# Fitting a minibinder to a Paenibacillus acetyltransferase

A binder for this site on a GCN5-related N-acetyltransferase from Paenibacillus has to satisfy mixed chemistry. Helices present tyrosine rings and small alanines that invite nonpolar packing, while nearby arginines and acidic residues cost energy to bury unless they receive polar partners.

Target sequence: MNEQAQEVQIAWATHWRTYADVHAAAYREAYRGIMDEQYLAAYTPENRQTHYAKLVEAGDGGTSRAAILSINGEPAGCLLICSSKDADLADGYGEIDALYLLPDSKGRGYGRLLLSWGMGRLAEQGCSAYVLWVLEENEAARRFYERMGFHADGASRIIERGRKLVQLRYICSNKTN

Starting binder, 68 residues: SEVEAKFVASLSPEQREAFEKVKPLYQRYQRGELSEDEVKAKAKAAAPDGNVLTFLAVQYGVPLPGDA

Backbone model:
Amino acid sequence: MNEQAQEVQIAWATHWRTYADVHAAAYREAYRGIMDEQYLAAYTPENRQTHYAKLVEAGDGGTSRAAILSINGEPAGCLLICSSKDADLADGYGEIDALYLLPDSKGRGYGRLLLSWGMGRLAEQGCSAYVLWVLEENEAARRFYERMGFHADGASRIIERGRKLVQLRYICSNKTN
Amino acid sequence: SEVEAKFVASLSPEQREAFEKVKPLYQRYQRGELSEDEVKAKAKAAAPDGNVLTFLAVQYGVPLPGDA
Repeated sequence: MNEQAQEVQIAWATHWRTYADVHAAAYREAYRGIMDEQYLAAYTPENRQTHYAKLVEAGDGGTSRAAILSINGEPAGCLLICSSKDADLADGYGEIDALYLLPDSKGRGYGRLLLSWGMGRLAEQGCSAYVLWVLEENEAARRFYERMGFHADGASRIIERGRKLVQLRYICSNKTN
Repeated sequence: SEVEAKFVASLSPEQREAFEKVKPLYQRYQRGELSEDEVKAKAKAAAPDGNVLTFLAVQYGVPLPGDA
């Protein structure tokens, strides 16, 4: 009997609080030591209720859509996808707006599953290319996206999270049509 | 809140003035009186202090570039 077998499910979020809990917990852990602690302390599920409740209520009628990765019925990761917000990119780009795993779920291939699932949903909507923004300082995420076929296209931007941080734009395209 | 009080205590007098000017706009957003685009535009026009705007956006759940 294989005791390491895991039941992994990815589905659209149907409850805003479930999504918000996973997103906030994973976000705060991912950016501890990078973003200002006062900013992270304010990044709570409660403070994001209005945003996520509206997003989940809209479902496929909205501009963004949220999904949850669960392991044995327990939420362990989150994803947000949308159409690209970058005016300089050609039509047909879908965006990975957020992708996070809870710390205990990292390093087991779940990030690959969640990203691939999200890109598949964007492709079903007609996207032929994908874009995301990743912190320059987040080397682990940059290496992960590079392994998934993304590369930096040279665009960057400054964001503020209690201090100024640089985000790099990464892109990928469907090679097989 | 304790998080907000701590943040305000760290601000300069000019930043605190900006905070007090902008916070009501985010409260209107939370009540559904302003859209996400409206609160961003009004807050930036009223007090373009990046640190204050970022904190209030997070506290009231307004998405920032690079956040979902």

All structures and binding effects described here come from computation, and none has been measured.

At the outset, the binder's first and fourth helices lie against the target stretch from Q38 to N47, and Y29 in its second helix meets target T50. Its C-terminal tail, from G61 to A68, runs past target H51 and R161 toward D97. Each variant makes one substitution in the incumbent, the best design so far, and replaces it only if predicted to bind more tightly.

## 1. P65L

P65L leaves predicted affinity essentially unchanged. The leucine keeps this tail position's backbone hydrogen bond to target R161 and adds packing against target R157. Farther along, binder D67 gains a backbone bond to target Y100, but binder A68 loses its contacts with target R48, Y52 and L80. Gains and losses appear to cancel, and the starting design remains the incumbent.

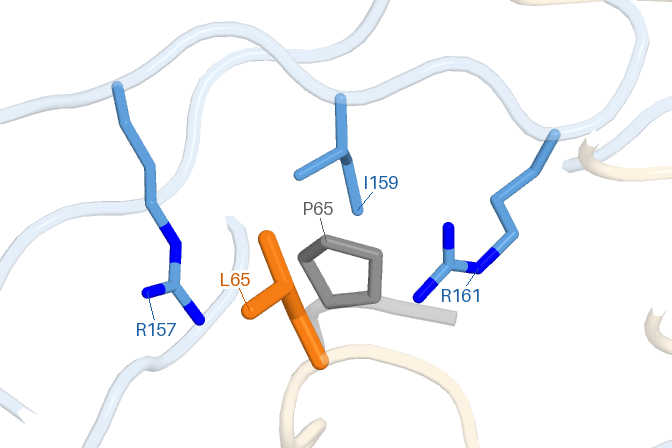
P65L beside target R157, I159 and R161, with the old side chain in gray, the new one in orange and target residues in blue. Dashes in these pictures mark polar contacts in a single prediction; the text counts only contacts that most of the models share.

## 2. P65I

P65I is predicted to weaken binding. Like leucine, isoleucine touches target R157 and preserves the backbone bond to R161. Binder G66 also bonds to that arginine, while binder A68 loses its bond to target Y52. These contacts do not explain why the isomers differ, though isoleucine's branching close to the backbone may suit the tail less well. Proline stays.

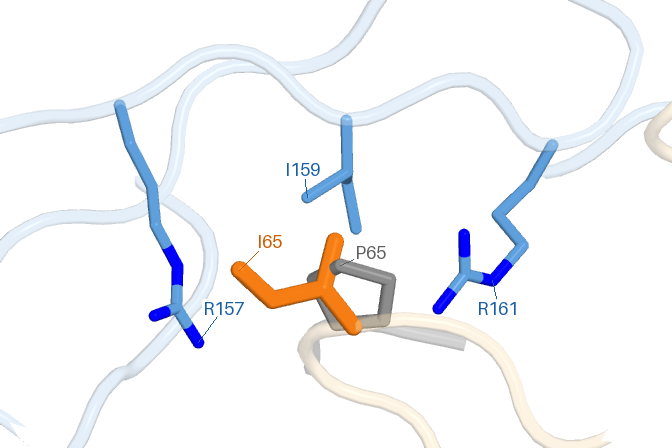
P65I with target R157, I159 and R161.

## 3. P63E

With P63E, predicted affinity is about the same. The tail proline rests against target H51, whereas glutamate finds no lasting partner. Binder V62 gains a backbone hydrogen bond to target R48 as binder A68 loses its bonds to R48 and Y52. The proline's contact seems dispensable, but the substitution offers no advantage and is dropped.

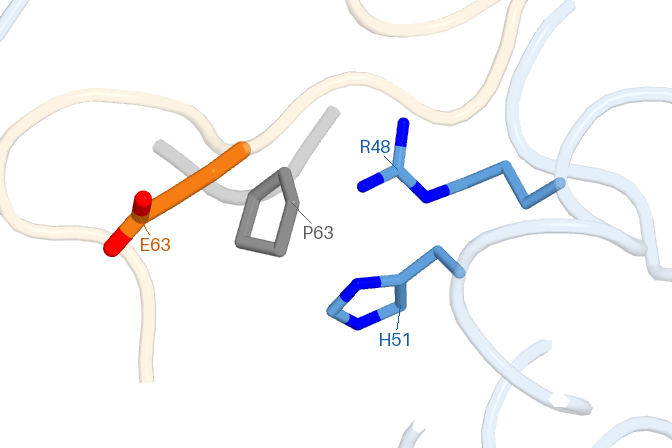
P63E near target R48 and H51.

## 4. L64N

L64N is predicted to bind far more weakly. In the incumbent, this tail leucine lies against target R161, whose side chain has a hydrocarbon stretch suited to nonpolar contact. The variant cannot be placed reliably on the target, so its contacts are unknown. A polar amide plausibly removes packing that steadies the tail.

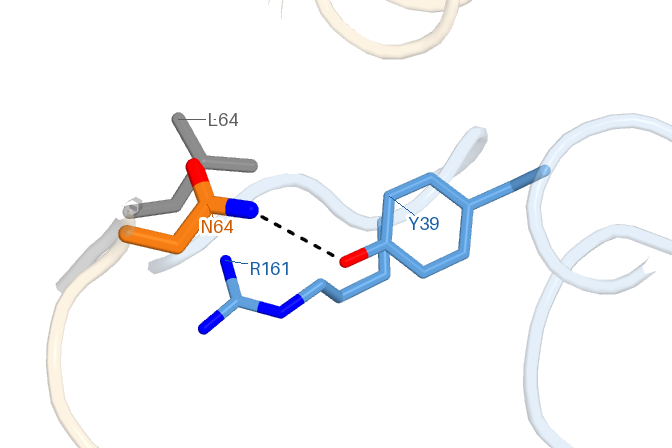
L64N with target Y39 and R161.

## 5. A68Y

The modelled interface deteriorates sharply with A68Y. The binder's terminal alanine sits against target L80 and D97, with its backbone hydrogen-bonded to Y43, R48 and Y52. Tyrosine yields no trustworthy binding arrangement. Its large, rigid ring may be hard to accommodate among these residues, and the incumbent stands.

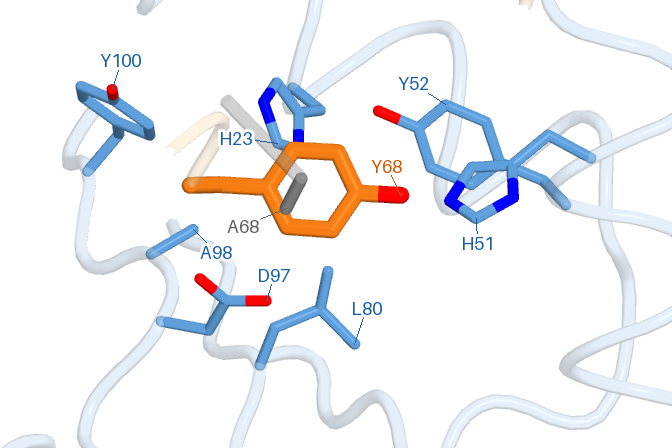
A68Y, laid onto the earlier design's pose, among target Y52, L80, D97 and Y100.

## 6. G61L

G61L makes predicted affinity much lower. Binder G61 lies just beyond the fourth helix and forms a backbone-to-backbone hydrogen bond with target N47. With leucine, the binder's position becomes uncertain. Glycine permits close approaches and backbone angles that other residues resist, and either property could matter here, so it is retained.

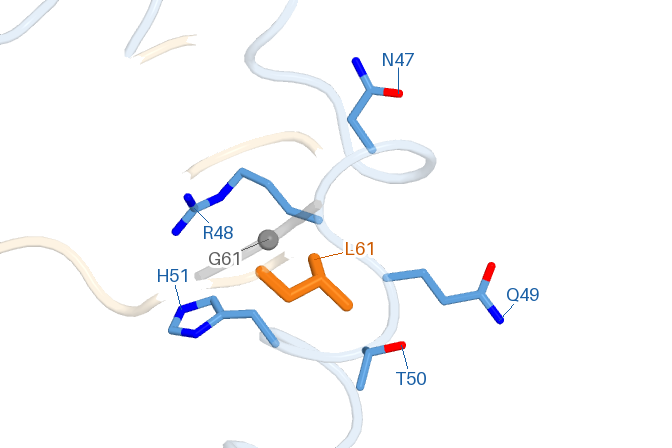
G61L against the target segment from N47 to H51.

## 7. A68M

A68M has little effect on predicted affinity. The tail's end takes up different partners: methionine touches target Y31 and L135, and its backbone bonds to H23 and Y100. Binder F55 gains contact with target Q38, while binder D67 loses target Y27. Size alone therefore seems not to explain the tyrosine result, since a large but flexible side chain can settle elsewhere. Alanine is kept.

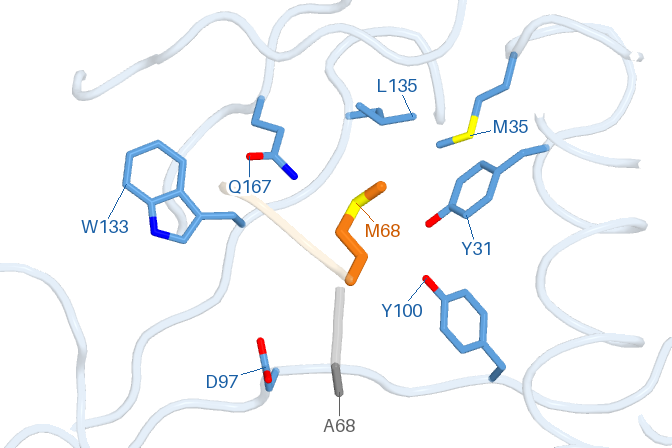
A68M with target Y31, Y100 and L135, the old binder laid onto the new pose.

## 8. Q59R

Q59R is predicted to bind about as tightly as the incumbent. In the fourth helix, glutamine bonds to target N47 through its backbone, and arginine also hydrogen-bonds to N47. Binder S10, L64 and G66 gain contacts with target Q38, Y39 and R157, respectively, but binder A68 lets go of target R48, Y52 and L80. The exchange appears even and is not carried forward.

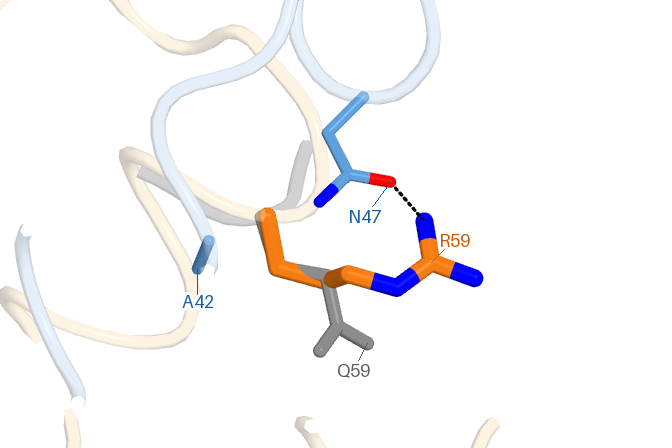
Q59R beside target A42 and N47.

## 9. V58I

V58I is predicted to strengthen binding greatly. Valine in the fourth helix nestles against target Y39, A42 and Y43. Isoleucine keeps those partners and adds a backbone hydrogen bond to target R48. Binder F7 and N51 now engage target Y39, and the N51 backbone bonds to target E160. In the tail, L64 and P65 release target R161, and D67 loses its bond to target Y27.

One extra carbon probably fills the space by the tyrosines more completely and seats the helix better. This variant becomes the incumbent.

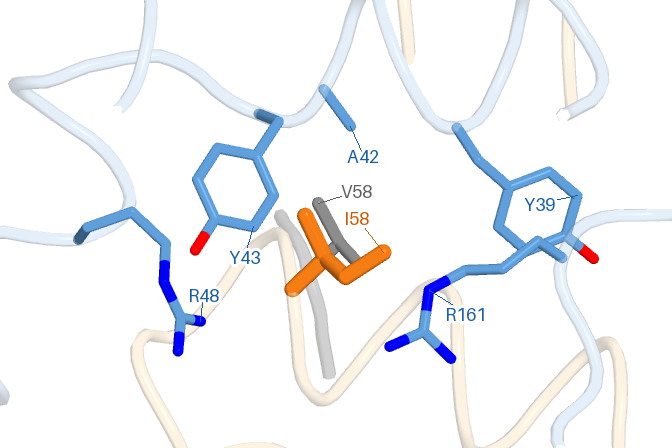
V58I among target Y39, A42, Y43, R48 and R161.

## 10. G61Y

G61Y, made on the new incumbent, is predicted to bind much more weakly. Glycine still joins the target's backbone at N47, whereas tyrosine leaves the complex without a dependable model. An aromatic side chain fares like the aliphatic one, which suggests that the difficulty lies in giving up glycine.

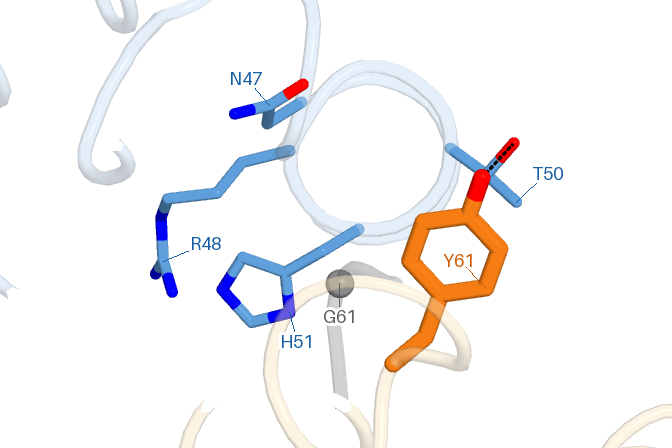
G61Y with target N47, R48, T50 and H51.

## 11. I58L

Predicted affinity is far lower with I58L. Leucine still touches target Y39, A42 and Y43, but meets R48 through packing in place of the backbone hydrogen bond. In the first helix, V3 loses target A41 and F7 loses target Q38 and Y39. New contacts from binder S10, T54 and L64 evidently do not compensate. Leucine and isoleucine have the same volume, so shape is the likely cause: moving the branch may shift how both helices sit. Isoleucine stays.

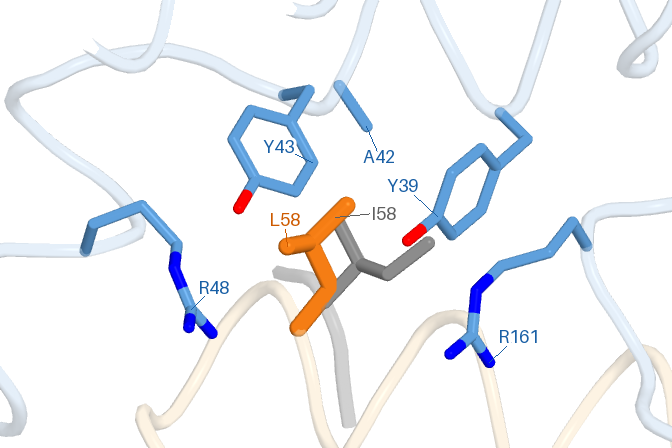
I58L among target Y39, A42, Y43, R48 and R161.

## 12. Y29E

The modelled interface deteriorates with Y29E. The tyrosine in the second helix leans on target T50, while glutamate makes no persistent contact. Binder A57 and V62 also lose their backbone bonds to target R48, and binder P65 leaves target I159. The ring may brace the binder in a way that a smaller, charged side chain cannot, and it is retained.

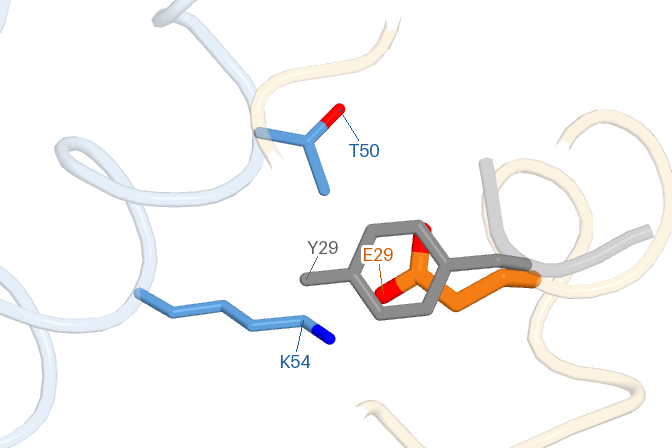
Y29E near target T50 and K54.

## 13. G50P

G50P is predicted to bind more tightly. Glycine, near the start of the binder's fourth helix, only grazes target E160. Proline presses its ring against that residue, although the backbone bond from binder N51 to E160 disappears. Proline often suits a helix's first turn, so added rigidity may help alongside the packing. The incumbent now carries G50P/V58I.

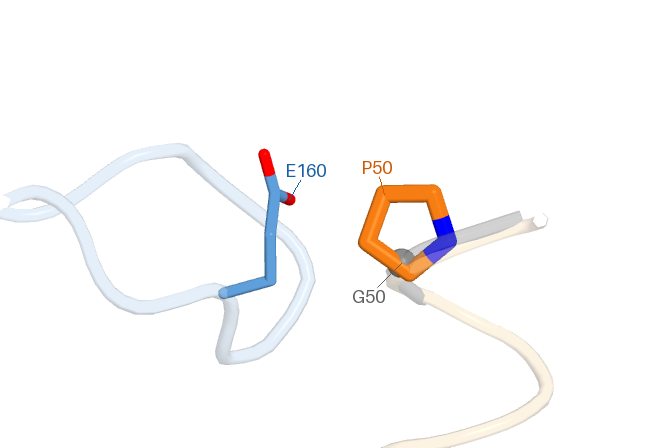
G50P beside target E160.

## 14. P63S

P63S makes no clear difference to predicted affinity. Proline's contact with target H51 gives way to serine's faint brush with R48 and H51. Together with the glutamate variant, this suggests that the side chain at binder position 63 contributes little. The incumbent is unchanged.

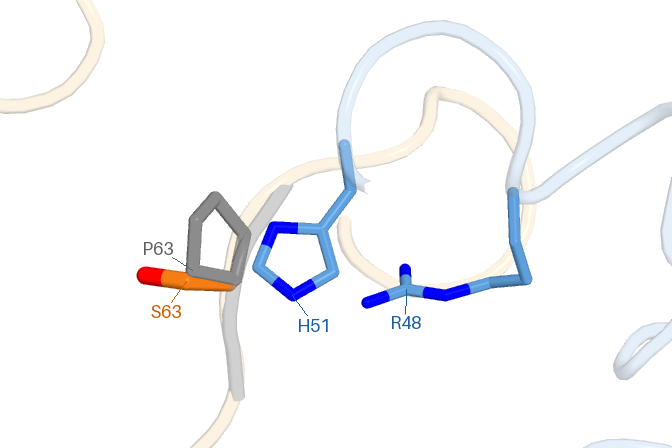
P63S near target R48 and H51.

## 15. P50K

P50K is predicted to weaken binding. Lysine touches target E160, as proline does, but forms no salt bridge despite its opposite charge. In the tail, L64 loses target R48, P65 loses target I159, and D67 loses its hydrogen bond to target Q167. Both glycine and lysine trail proline here, consistent with a benefit from a constrained backbone, so proline remains.

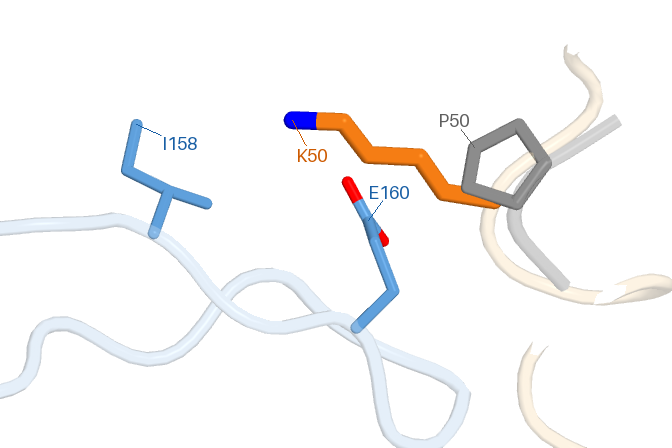
P50K with target I158 and E160.

## 16. G61E

With G61E, predicted affinity falls steeply. The incumbent's glycine forms backbone-to-backbone hydrogen bonds with target N47 and H51, and the glutamate variant has no reliable bound position. Aliphatic, aromatic and acidic replacements all fare similarly, pointing to a need for glycine's small size or conformational freedom.

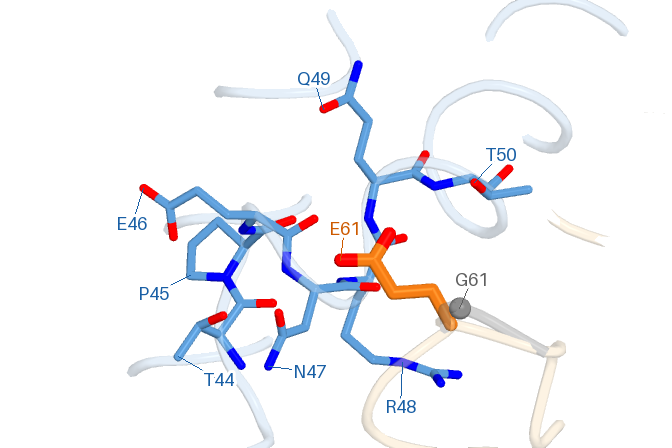
G61E, laid onto the earlier design's pose, along the target segment from T44 to T50.

## 17. L64N

L64N, repeated on the current incumbent, is predicted to bind far more weakly. Leucine now lies against target Y43 and R48, whereas asparagine only skims R161. Binder V3 trades target A41 and A42 for N47, and binder F7 loses target Y39. Binder Q30 and P65 find new partners in target K54 and R157, so the whole binder appears to shift. The same outcome in both backgrounds suggests that this position needs nonpolar bulk.

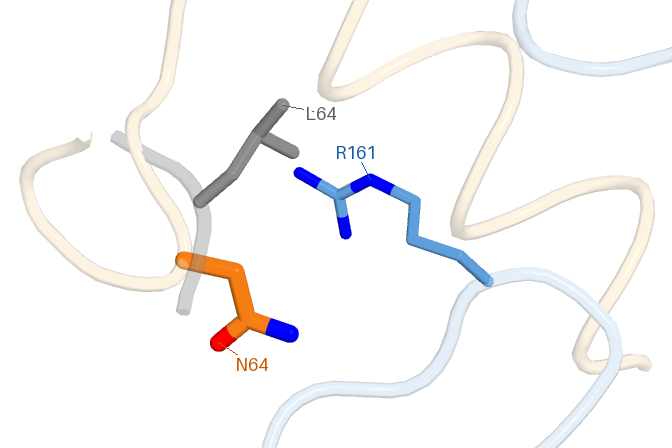
L64N with target R161, the old binder laid onto the new pose.

## The resulting design

The best design overall is G50P/V58I. It is predicted to bind far more tightly than the starting design, and its interface is modelled with confidence.

Final sequence: SEVEAKFVASLSPEQREAFEKVKPLYQRYQRGELSEDEVKAKAKAAAPDPNVLTFLAIQYGVPLPGDA

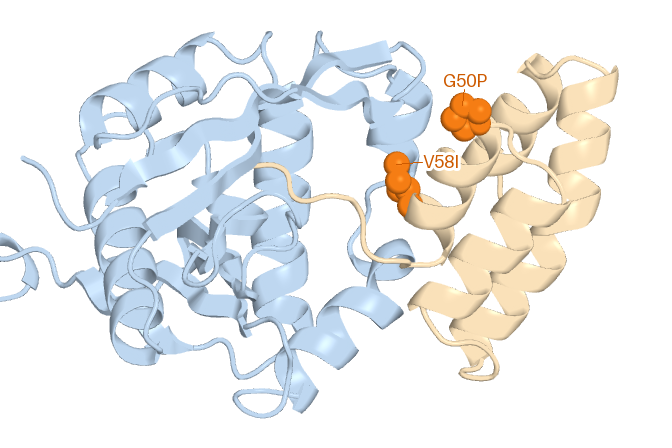
The final complex, with the target in pale blue, the binder in pale orange and the side chains that differ from the start as orange spheres.

## What this target wants from a binder

The predictions favor a closely fitted nonpolar side chain against target Y39, A42 and Y43. At binder position 58, isoleucine serves much better than either valine or leucine. Binder V3, F7, T54 and F55 cover the surrounding surface, though their individual contributions are untested. Proline is preferred at binder position 50, against target E160, and tyrosine is preferred to glutamate at position 29, against target T50.

In the tail, the models favor glycine at position 61, where the backbone pairs with target N47 and H51, and leucine at position 64, against target Y43 and R48. The tail ends by making backbone hydrogen bonds from D67 to target D97 and from A68 to target W133. Binder positions 59 and 63 tolerate the polar replacements tried, as position 65 tolerates leucine and position 68 methionine, all without predicted gain in affinity.

The predictions argue against adding a side chain at binder position 61, or placing asparagine at 64, isoleucine at 65 or tyrosine at 68. They also give no support to introducing a charge simply because an opposite one lies nearby. Precise shape and a suitable backbone appear to matter more at this site.